The surface covered by the binder was a patch of helices and adjoining loops on a transposase IS200-like domain-containing protein from Planctomycetota, with aliphatic and aromatic side chains lying among charged ones. A 67-residue minibinder met this patch mainly through its first helix.

Target sequence: MNKRTQFDDRRYVHFVTFSCYGNRTYLDHDGAKRRLLGALNHELMRHEAICVGFVIMPDHVHALVWFHRIGELSAFMRDWKRSSSRSIKQFLLEQSQYAKMFSKEDPLWQKHYYSFEIESEEKIEEKLTYMHMNPVKKGLADRITDWSWSSARYYVLGKSVGVPVGWPRM

Starting binder sequence: MKKYAFLYKIKIEFMDFLLQLARVTDPEEREKIKKKARKKLKEYAPHMKDADKVTRELYKELQEEAK

The predicted pose of the binder on its target:
């Protein structure tokens, strides 16, 4: 049997996007970004998932995630957003420059997330390009590999990026 | 299984070279970038048959800019 780039049993790669409440830049601090990636790593293990790619922007997150089991996305996103919200809010309230940015009653994340199913490796590459270019397009970095808060350094330089990155299994 | 990841690395490397050449004005630094780009163009040329349209376009653009 020839096992290639096809996603058997409808185990698609999921492109997800979620944003900070009110388009605020809660992810501007590196400590917040680290906590987001720590929560990501934990939930990847719990849900038997692979991070194919990611980018952390100051006010939103994109990721490409693949699950060994079908139907895991909604539970994974709920868990990731919930645990990262708790961890990041606690951290930011301890930072004087960030404590003024929000009320304790405001959520960290905007309600809901955006998702798109990806059925081909060509589309994965397209979304990786989109994510990795985003910091350059927004003026946060001069080169794609200058933004340490994306998977670009893993793919281009082979460097650790704060969470394991891999290709989906077929 | 890693074919598309490798092709993706190529695409990003080409984009990075073009970004550097768009920003750097010093002729000596530009020549260092062009020299590195020419080596990568030669190394990756056999893989262009497997690359997508965007990567092939970047390849051609970088060939011109690295002259």
């Amino acid at each position: 049997m020839n096992k290639r780039t096809q996603f058997d049993d409808r185990r698609y790669v999921h492109f997800v996007t979620f944003s900070c409440y009110g388009n605020r830049t809660y992810l501007d601090h590196d400590g917040a970004k680290r906590r987001l990636l720590g929560a990501l790593n934990h939930e990847l293990m719990r849900h038997e998932a692979i991070c194919v790619g990611f980018v952390i922007m100051p006010d939103h997150v994109h990721a490409l995630v693949w699950f060994h089991r079908i139907g895991e996305l909604s539970a994974f996103m709920r868990d990731w957003k919930r645990s990262s919200s708790r961890s990041i809010k606690q951290f930011l309230l301890e930072q004087s420059q960030y404590a003024k940015m929000f009320s304790k009653e405001d959520p960290l994340w905007q309600k809901h997330y955006y998702s798109f199913e990806i059925e081909s490796e060509e589309k994965i590459e397209e979304k990786l390009t989109y994510m990795h270019m985003n910091p350059v397009k927004k003026g946060l970095a001069d080169r794609i590999t200058d933004w340490s808060w994306s998977s670009a350094r893993y793919y281009v330089l082979g460097k650790s990026v704060g969470v394991p990155v891999g290709w989906p299994r077929m | 299984m890693k074919k598309y990841a490798f092709l993706y690395k190529i695409k990003i490397e080409f984009m990075d070279f073009l970004l550097q050449l768009a920003r750097v004005t010093d002729p000596e630094e530009r020549e260092k970038i062009k020299k590195k780009a020419r080596k990568k163009l030669k190394e990756y040329a056999p893989h262009m048959k497997d690359a997508d349209k965007v990567t092939r376009e970047l390849y051609k653009e970088l060939q011109e800019e690295a002259k």

All structures and binding outcomes described here were predicted by computer, and none was measured. Each round changed the binder and compared the variant with the running best, which at first was the starting design.

Round 1 made the change Tyr4Gly near the beginning of helix 1, where the tyrosine had rested against target Glu121 and Trp167. In predicted binding, the variant far outperformed the starting design and became the running best. Gly4 only grazed the target, but binder Lys2 now met target Trp167, and binder Lys9 hydrogen-bonded to the backbone of target Val156. A few contacts elsewhere were lost, so removing the ring may have let the whole helix settle differently.

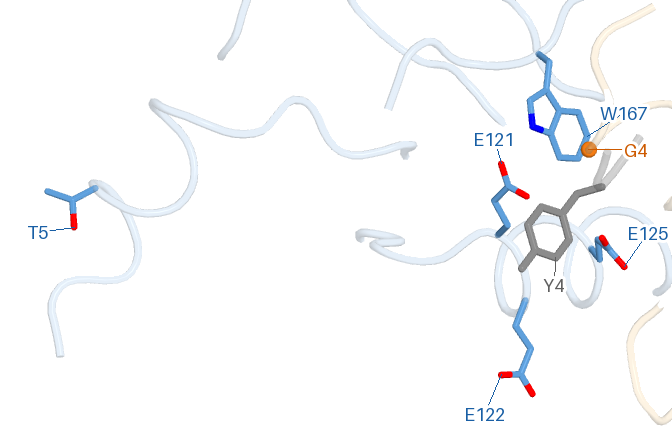
Tyr4Gly near target Glu121, Glu125 and Trp167, with the old side chain in gray, the new residue in orange and target residues in blue. Here and below, any dashes link polar atoms that lie close in one sampled model; the text goes by what most predictions agree on, which may be fewer bonds.

Round 2 tried Asp52Ser in a binder loop, where the aspartate had sat close to the like charge of target Glu125. Affinity was estimated to be far higher than that of the running best, and the change was kept. Ser52 hydrogen-bonded to Glu125, while binder Tyr8 and Lys11 gained contact with target Thr129. The likely reason was that a neutral hydroxyl turned a repulsion into a favorable pairing.

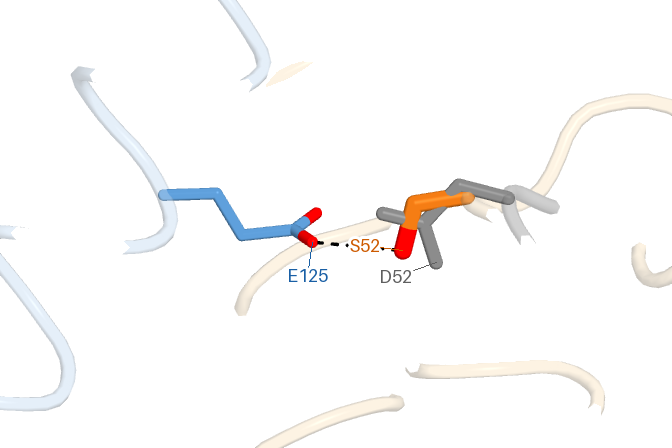
Asp52Ser beside target Glu125.

Round 3 introduced Asp16Tyr in helix 1, replacing a residue that formed a salt bridge with target Arg143. As far as predicted binding went, this was detrimental, and Asp16 stayed. The tyrosine lay against target Arg143 and Ile144 and bonded to the latter's backbone, but binder Tyr8 and Lys9 lost their hydrogen bonds to the backbone of target Thr129 and Val156, respectively. Accommodating the ring may have disturbed the helix farther along.

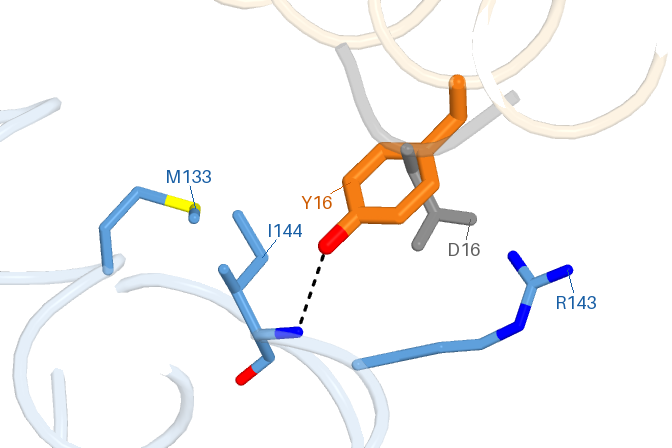
Asp16Tyr with target Met133, Arg143 and Ile144.

Round 4 combined Met15Ile and Gln20Glu in helix 1. The methionine had touched target Thr129 and Met133, and the glutamine target Arg143. The model suggested that the pair left affinity higher than before, and both changes were carried forward. Ile15 contacted target Ile144, and Glu20 formed a salt bridge with Arg143. Binder Asp16 gave up its own bridge to that arginine and gained a hydrogen bond to the Ile144 backbone. Either the rearranged charge pairing or the new hydrophobic contact could have helped, since neither change was tested alone.

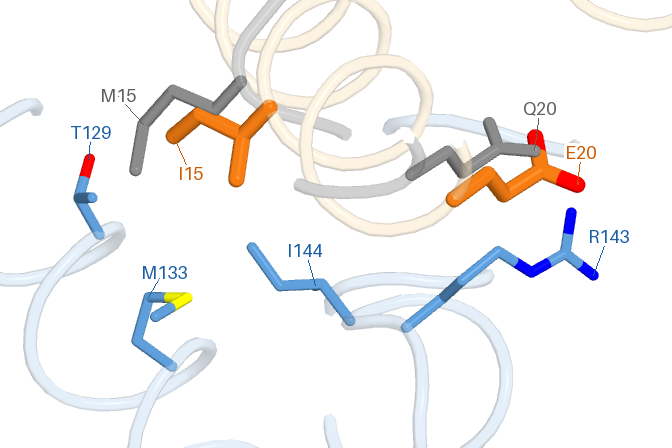
Met15Ile and Gln20Glu with target Thr129, Met133, Arg143 and Ile144.

Round 5 tested Ile12Tyr, midway along helix 1, where the isoleucine nestled against target Ile144 and Val156. The variant's modelled binding fell far short of the running best, and it was dropped. No reliable placement of the binder emerged, so there were no new contacts to read. A large ring with a polar tip plausibly did not fit this hydrophobic spot.

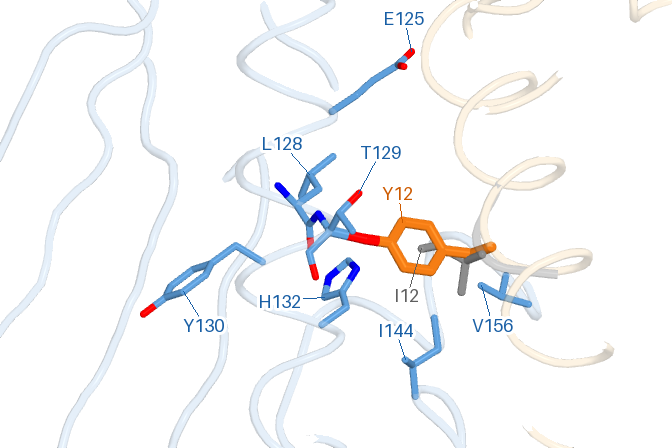
Ile12Tyr amid target residues including Thr129, His132, Ile144 and Val156.

Round 6 made Lys11Tyr in helix 1. The lysine had lain along target Glu125 and Thr129, forming a salt bridge with the first and a hydrogen bond with the second. Estimated affinity was far lower than that of the running best, so Lys11 was retained. Tyr11 touched Thr129 but made neither polar interaction, and binder Tyr8 lost its hydrogen bonds to the backbone of target Leu128 and Thr129. The cost probably came from both removing the lysine's amino group and unsettling Tyr8.

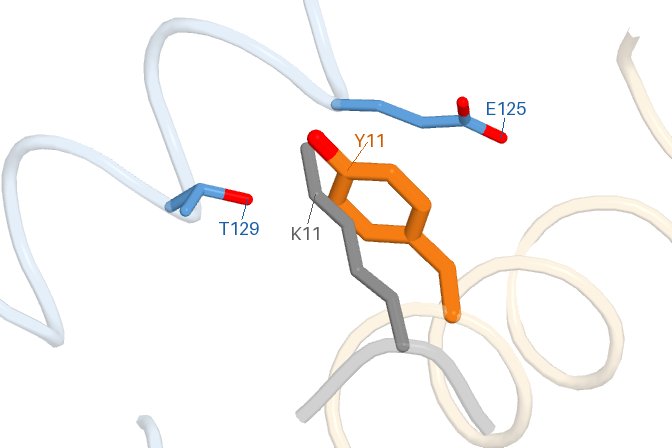
Lys11Tyr beside target Glu125 and Thr129.

Round 7 paired Ala5Trp in helix 1 with Thr55Arg in helix 3. The alanine had been tucked against target Tyr155 and Trp167, while the threonine only brushed target Glu125. For binding, the pair was predicted to be strongly detrimental, and neither change was kept. The complex could not be modelled with confidence. Crowding by tryptophan in a space occupied by a methyl group was a reasonable guess, though the arginine could also have been responsible.

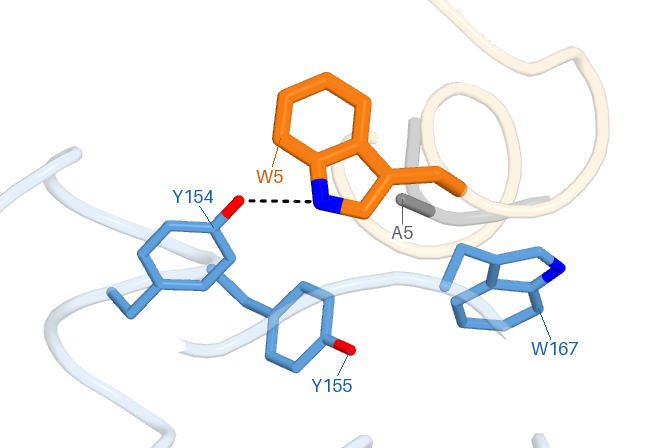
Ala5Trp with target Tyr154, Tyr155 and Trp167.

Round 8 joined Lys2Ser, in the binder's opening loop, with Ile12Val. The lysine had touched target Trp167, and the isoleucine target Ile144 and Val156. The model left affinity about where it was, and the running best stood. Both smaller residues kept the same partners, which suggested that these contacts needed neither the lysine's charge nor the isoleucine's extra carbon.

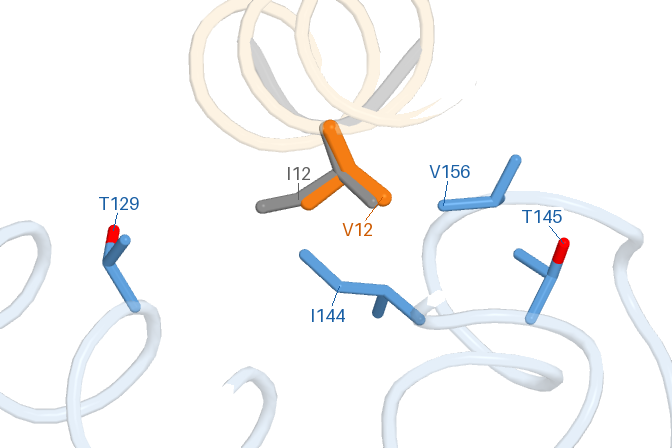
Ile12Val with target Thr129, Ile144, Thr145 and Val156.

Round 9 changed two neighbors in helix 1, through Tyr8Met and Lys9Tyr. Tyr8 had sat among target Glu125, Leu128, Thr129, His132 and Tyr155, hydrogen-bonding to His132 and to the backbone of Leu128 and Thr129. Lys9 had bonded to the backbone of target Val156. In computed binding, the variant underperformed the running best by a wide margin and was set aside. It yielded no trustworthy bound arrangement. Methionine lacks the tyrosine's ring and hydroxyl, a likely cause, but its effect could not be separated from that of Lys9Tyr.

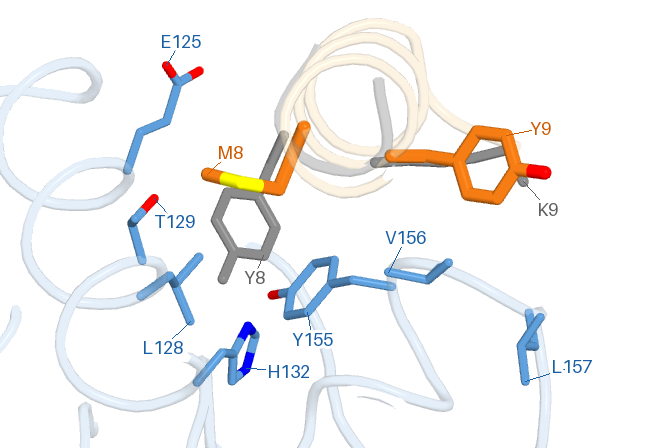
Tyr8Met and Lys9Tyr with target residues including Leu128, Thr129, His132, Tyr155 and Val156.

Round 10 tried Ile12Met at the contact with target Ile144 and Val156. Affinity was estimated to be lower than that of the running best, and isoleucine remained. Met12 kept both partners and also reached target Thr129, so the contacts alone did not explain the result. A long, flexible chain may have suited the space less well than a compact, branched one.

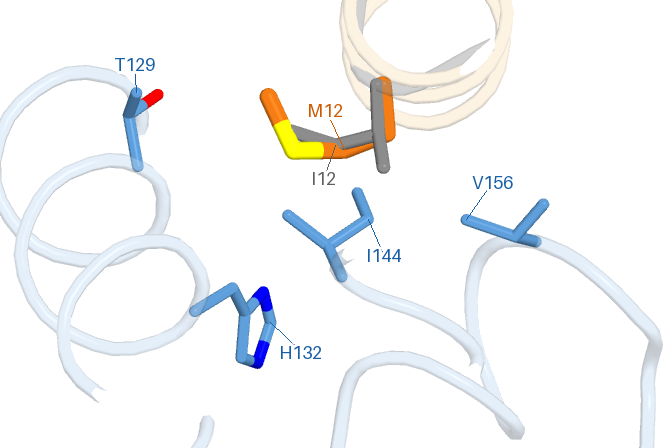
Ile12Met with target Thr129, His132, Ile144 and Val156.

Round 11 made Asp16His. In the running best, the aspartate touched target Arg143 and Ile144 and hydrogen-bonded to the backbone of Ile144 and to both the backbone and side chain of target Thr145. The change was computed to be detrimental to binding and was not adopted. His16 touched all three residues but made no hydrogen bond to Thr145, and binder Lys9, Ile15 and Leu19 each lost a contact. As with tyrosine, a ring seemed too bulky here.

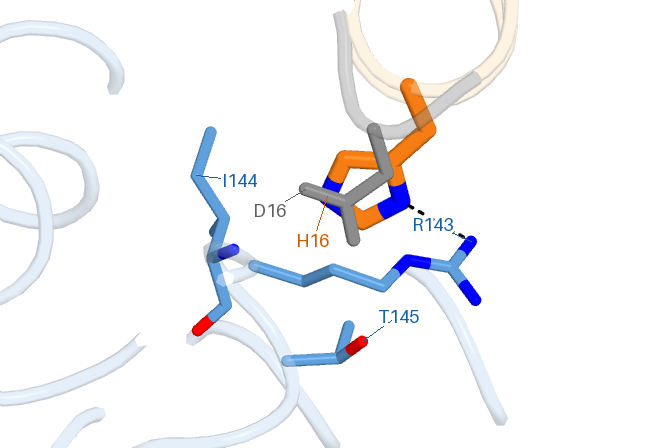
Asp16His beside target Arg143, Ile144 and Thr145.

Round 12 tested Asp16Asn against the same target loop, from Arg143 to Thr145. The model suggested that affinity was essentially unchanged, and Asp16 stayed. Asparagine kept the hydrogen bonds to the Ile144 backbone and the Thr145 side chain, although binder Lys9 lost its bond to target Val156. Small size and hydrogen bonding therefore appeared to matter more than negative charge.

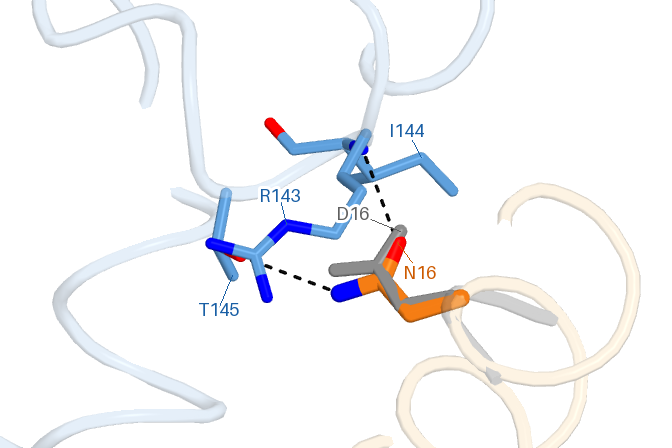
Asp16Asn beside target Arg143, Ile144 and Thr145.

Round 13 introduced Tyr8Trp alone, replacing the side chain that bonded to target His132 and the backbone of target Leu128 and Thr129. Predicted binding trailed the running best by a long way, and the variant was discarded. The model could not place this binder with any certainty. An aromatic ring alone was apparently insufficient, perhaps because tryptophan is wider and has no hydroxyl.

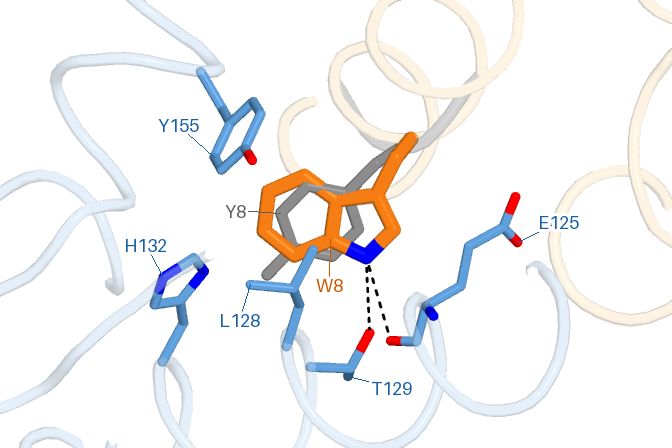
Tyr8Trp among target Glu125, Leu128, Thr129, His132 and Tyr155.

Round 14 combined Lys11Ser and Arg23Asn in helix 1, where the old residues formed salt bridges with target Glu125 and Asp142, respectively. The variant's affinity was estimated to be far below that of the running best, and both changes were dropped. Ser11 had no lasting contact with the target, and Asn23 scarcely reached Asp142. The short, neutral side chains probably could not make up for the lost charge pairs, though each one's share was unresolved.

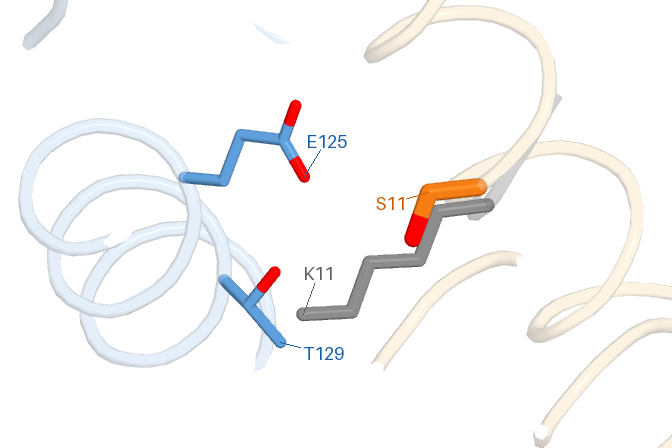
Lys11Ser with target Glu125 and Thr129.

Round 15 brought together Lys2Ser, at the contact with target Trp167, and Asp16Asn, at the target loop from Arg143 to Thr145. As far as modelled binding went, the pair was neutral, and the running best was unchanged. Ser2 still touched Trp167, Asn16 bonded as in round 12, and binder Lys9 again let go of target Val156. The replacements seemed to preserve enough of what the old residues had done.

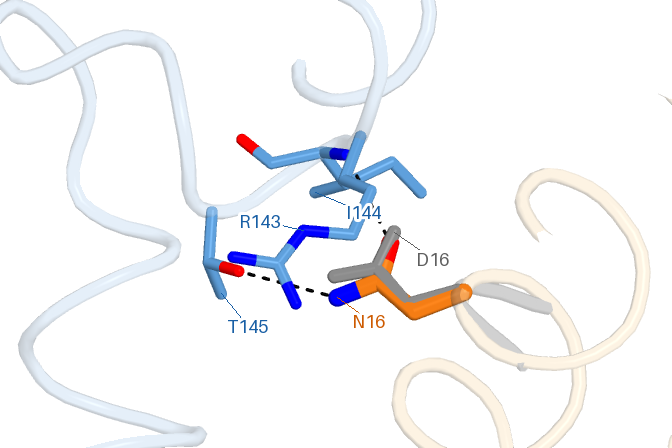
Asp16Asn with target Arg143, Ile144 and Thr145.

Round 16 made Lys2Asn, where the lysine had leaned on target Trp167. The model put affinity about where it had been, and the change was not carried forward. Asn2 kept the contact and added a hydrogen bond to Trp167. So near the chain's end, such a bond may have offered little over bonding to water.

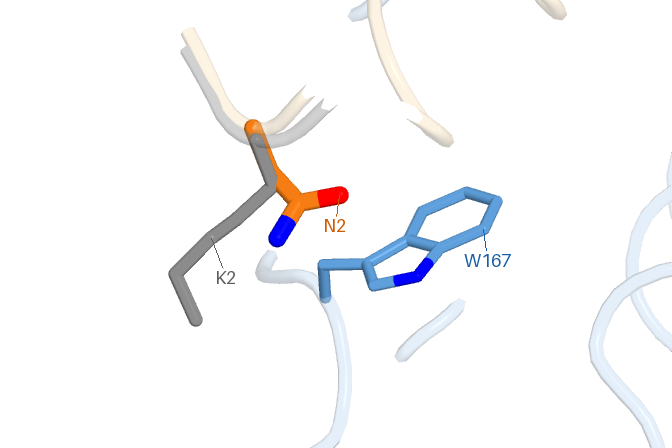
Lys2Asn beside target Trp167.

Round 17 paired Lys2Ser with Glu65Lys in helix 3. Lys2 had touched target Trp167, whereas Glu65 had no consistent partner on the target. Predicted binding paralleled the running best, which was retained. Ser2 stayed against Trp167, binder Tyr8 also reached that residue, and Lys65 found no stable contact. The charge reversal probably lay too far from the interface to matter.

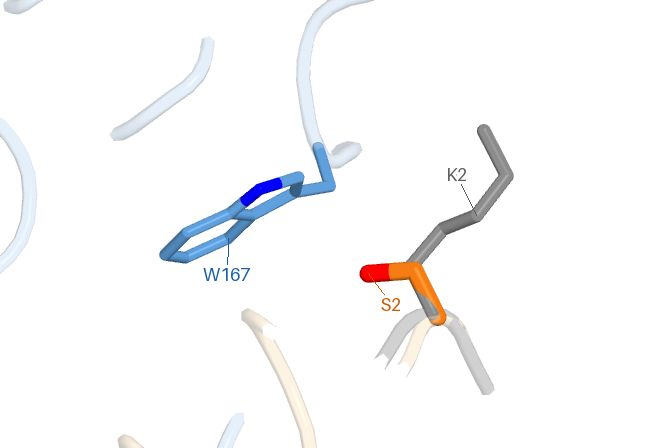
Lys2Ser beside target Trp167.

Round 18 tested Ile12Val by itself, at the position facing target Ile144 and Val156. Affinity was estimated to be close to that of the running best, and Ile12 stayed. Valine held both contacts, presumably because it shares isoleucine's branching next to the backbone, a shape that methionine and tyrosine lack.

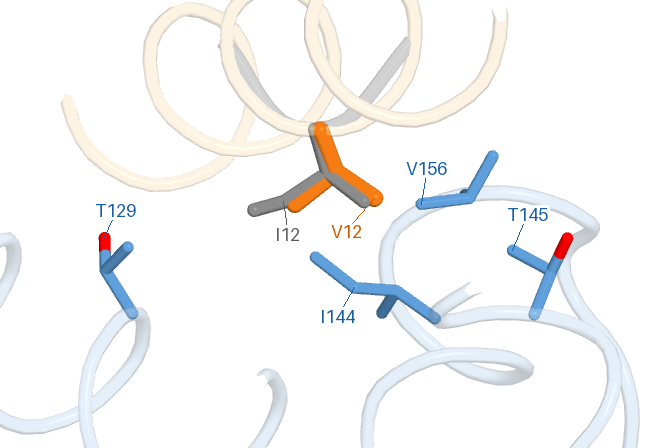
Ile12Val near target Thr129, Ile144, Thr145 and Val156.

The best design overall was the round 4 variant, carrying Tyr4Gly, Met15Ile, Gln20Glu and Asp52Ser. Its predicted binding was far better than that of the starting design, and its interface was modelled with confidence.

Final binder sequence: MKKGAFLYKIKIEFIDFLLELARVTDPEEREKIKKKARKKLKEYAPHMKDASKVTRELYKELQEEAK

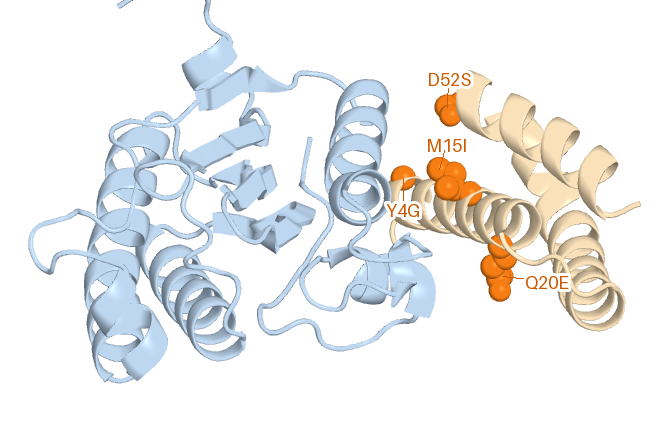
The whole final complex, with the target in pale blue, the binder in pale orange and the side chains that differ from the start as orange spheres.

Taken together, the predictions favored an interface carried by binder helix 1. They preferred tyrosine at position 8, bonding to target His132 and the nearby backbone, and lysine at 11, pairing with target Glu125. Position 12 suited a compact, branched hydrophobic residue, isoleucine or valine, against target Ile144 and Val156. Position 16 suited a small polar one, aspartate or asparagine, bonding to target Ile144 and Thr145. Glycine was favored over tyrosine at 4, and serine over aspartate at loop position 52. Binder Ala5, Lys9 and Ile15 were supported only by paired changes, as were Glu20 and Arg23, which met the opposite charges of target Arg143 and Asp142. Positions 2 and 65 tolerated the replacements tried. The predictions argued against an acidic side chain beside target Glu125, rings at binder positions 4, 11, 12 and 16, methionine at 12, and giving up Tyr8 even for another aromatic residue.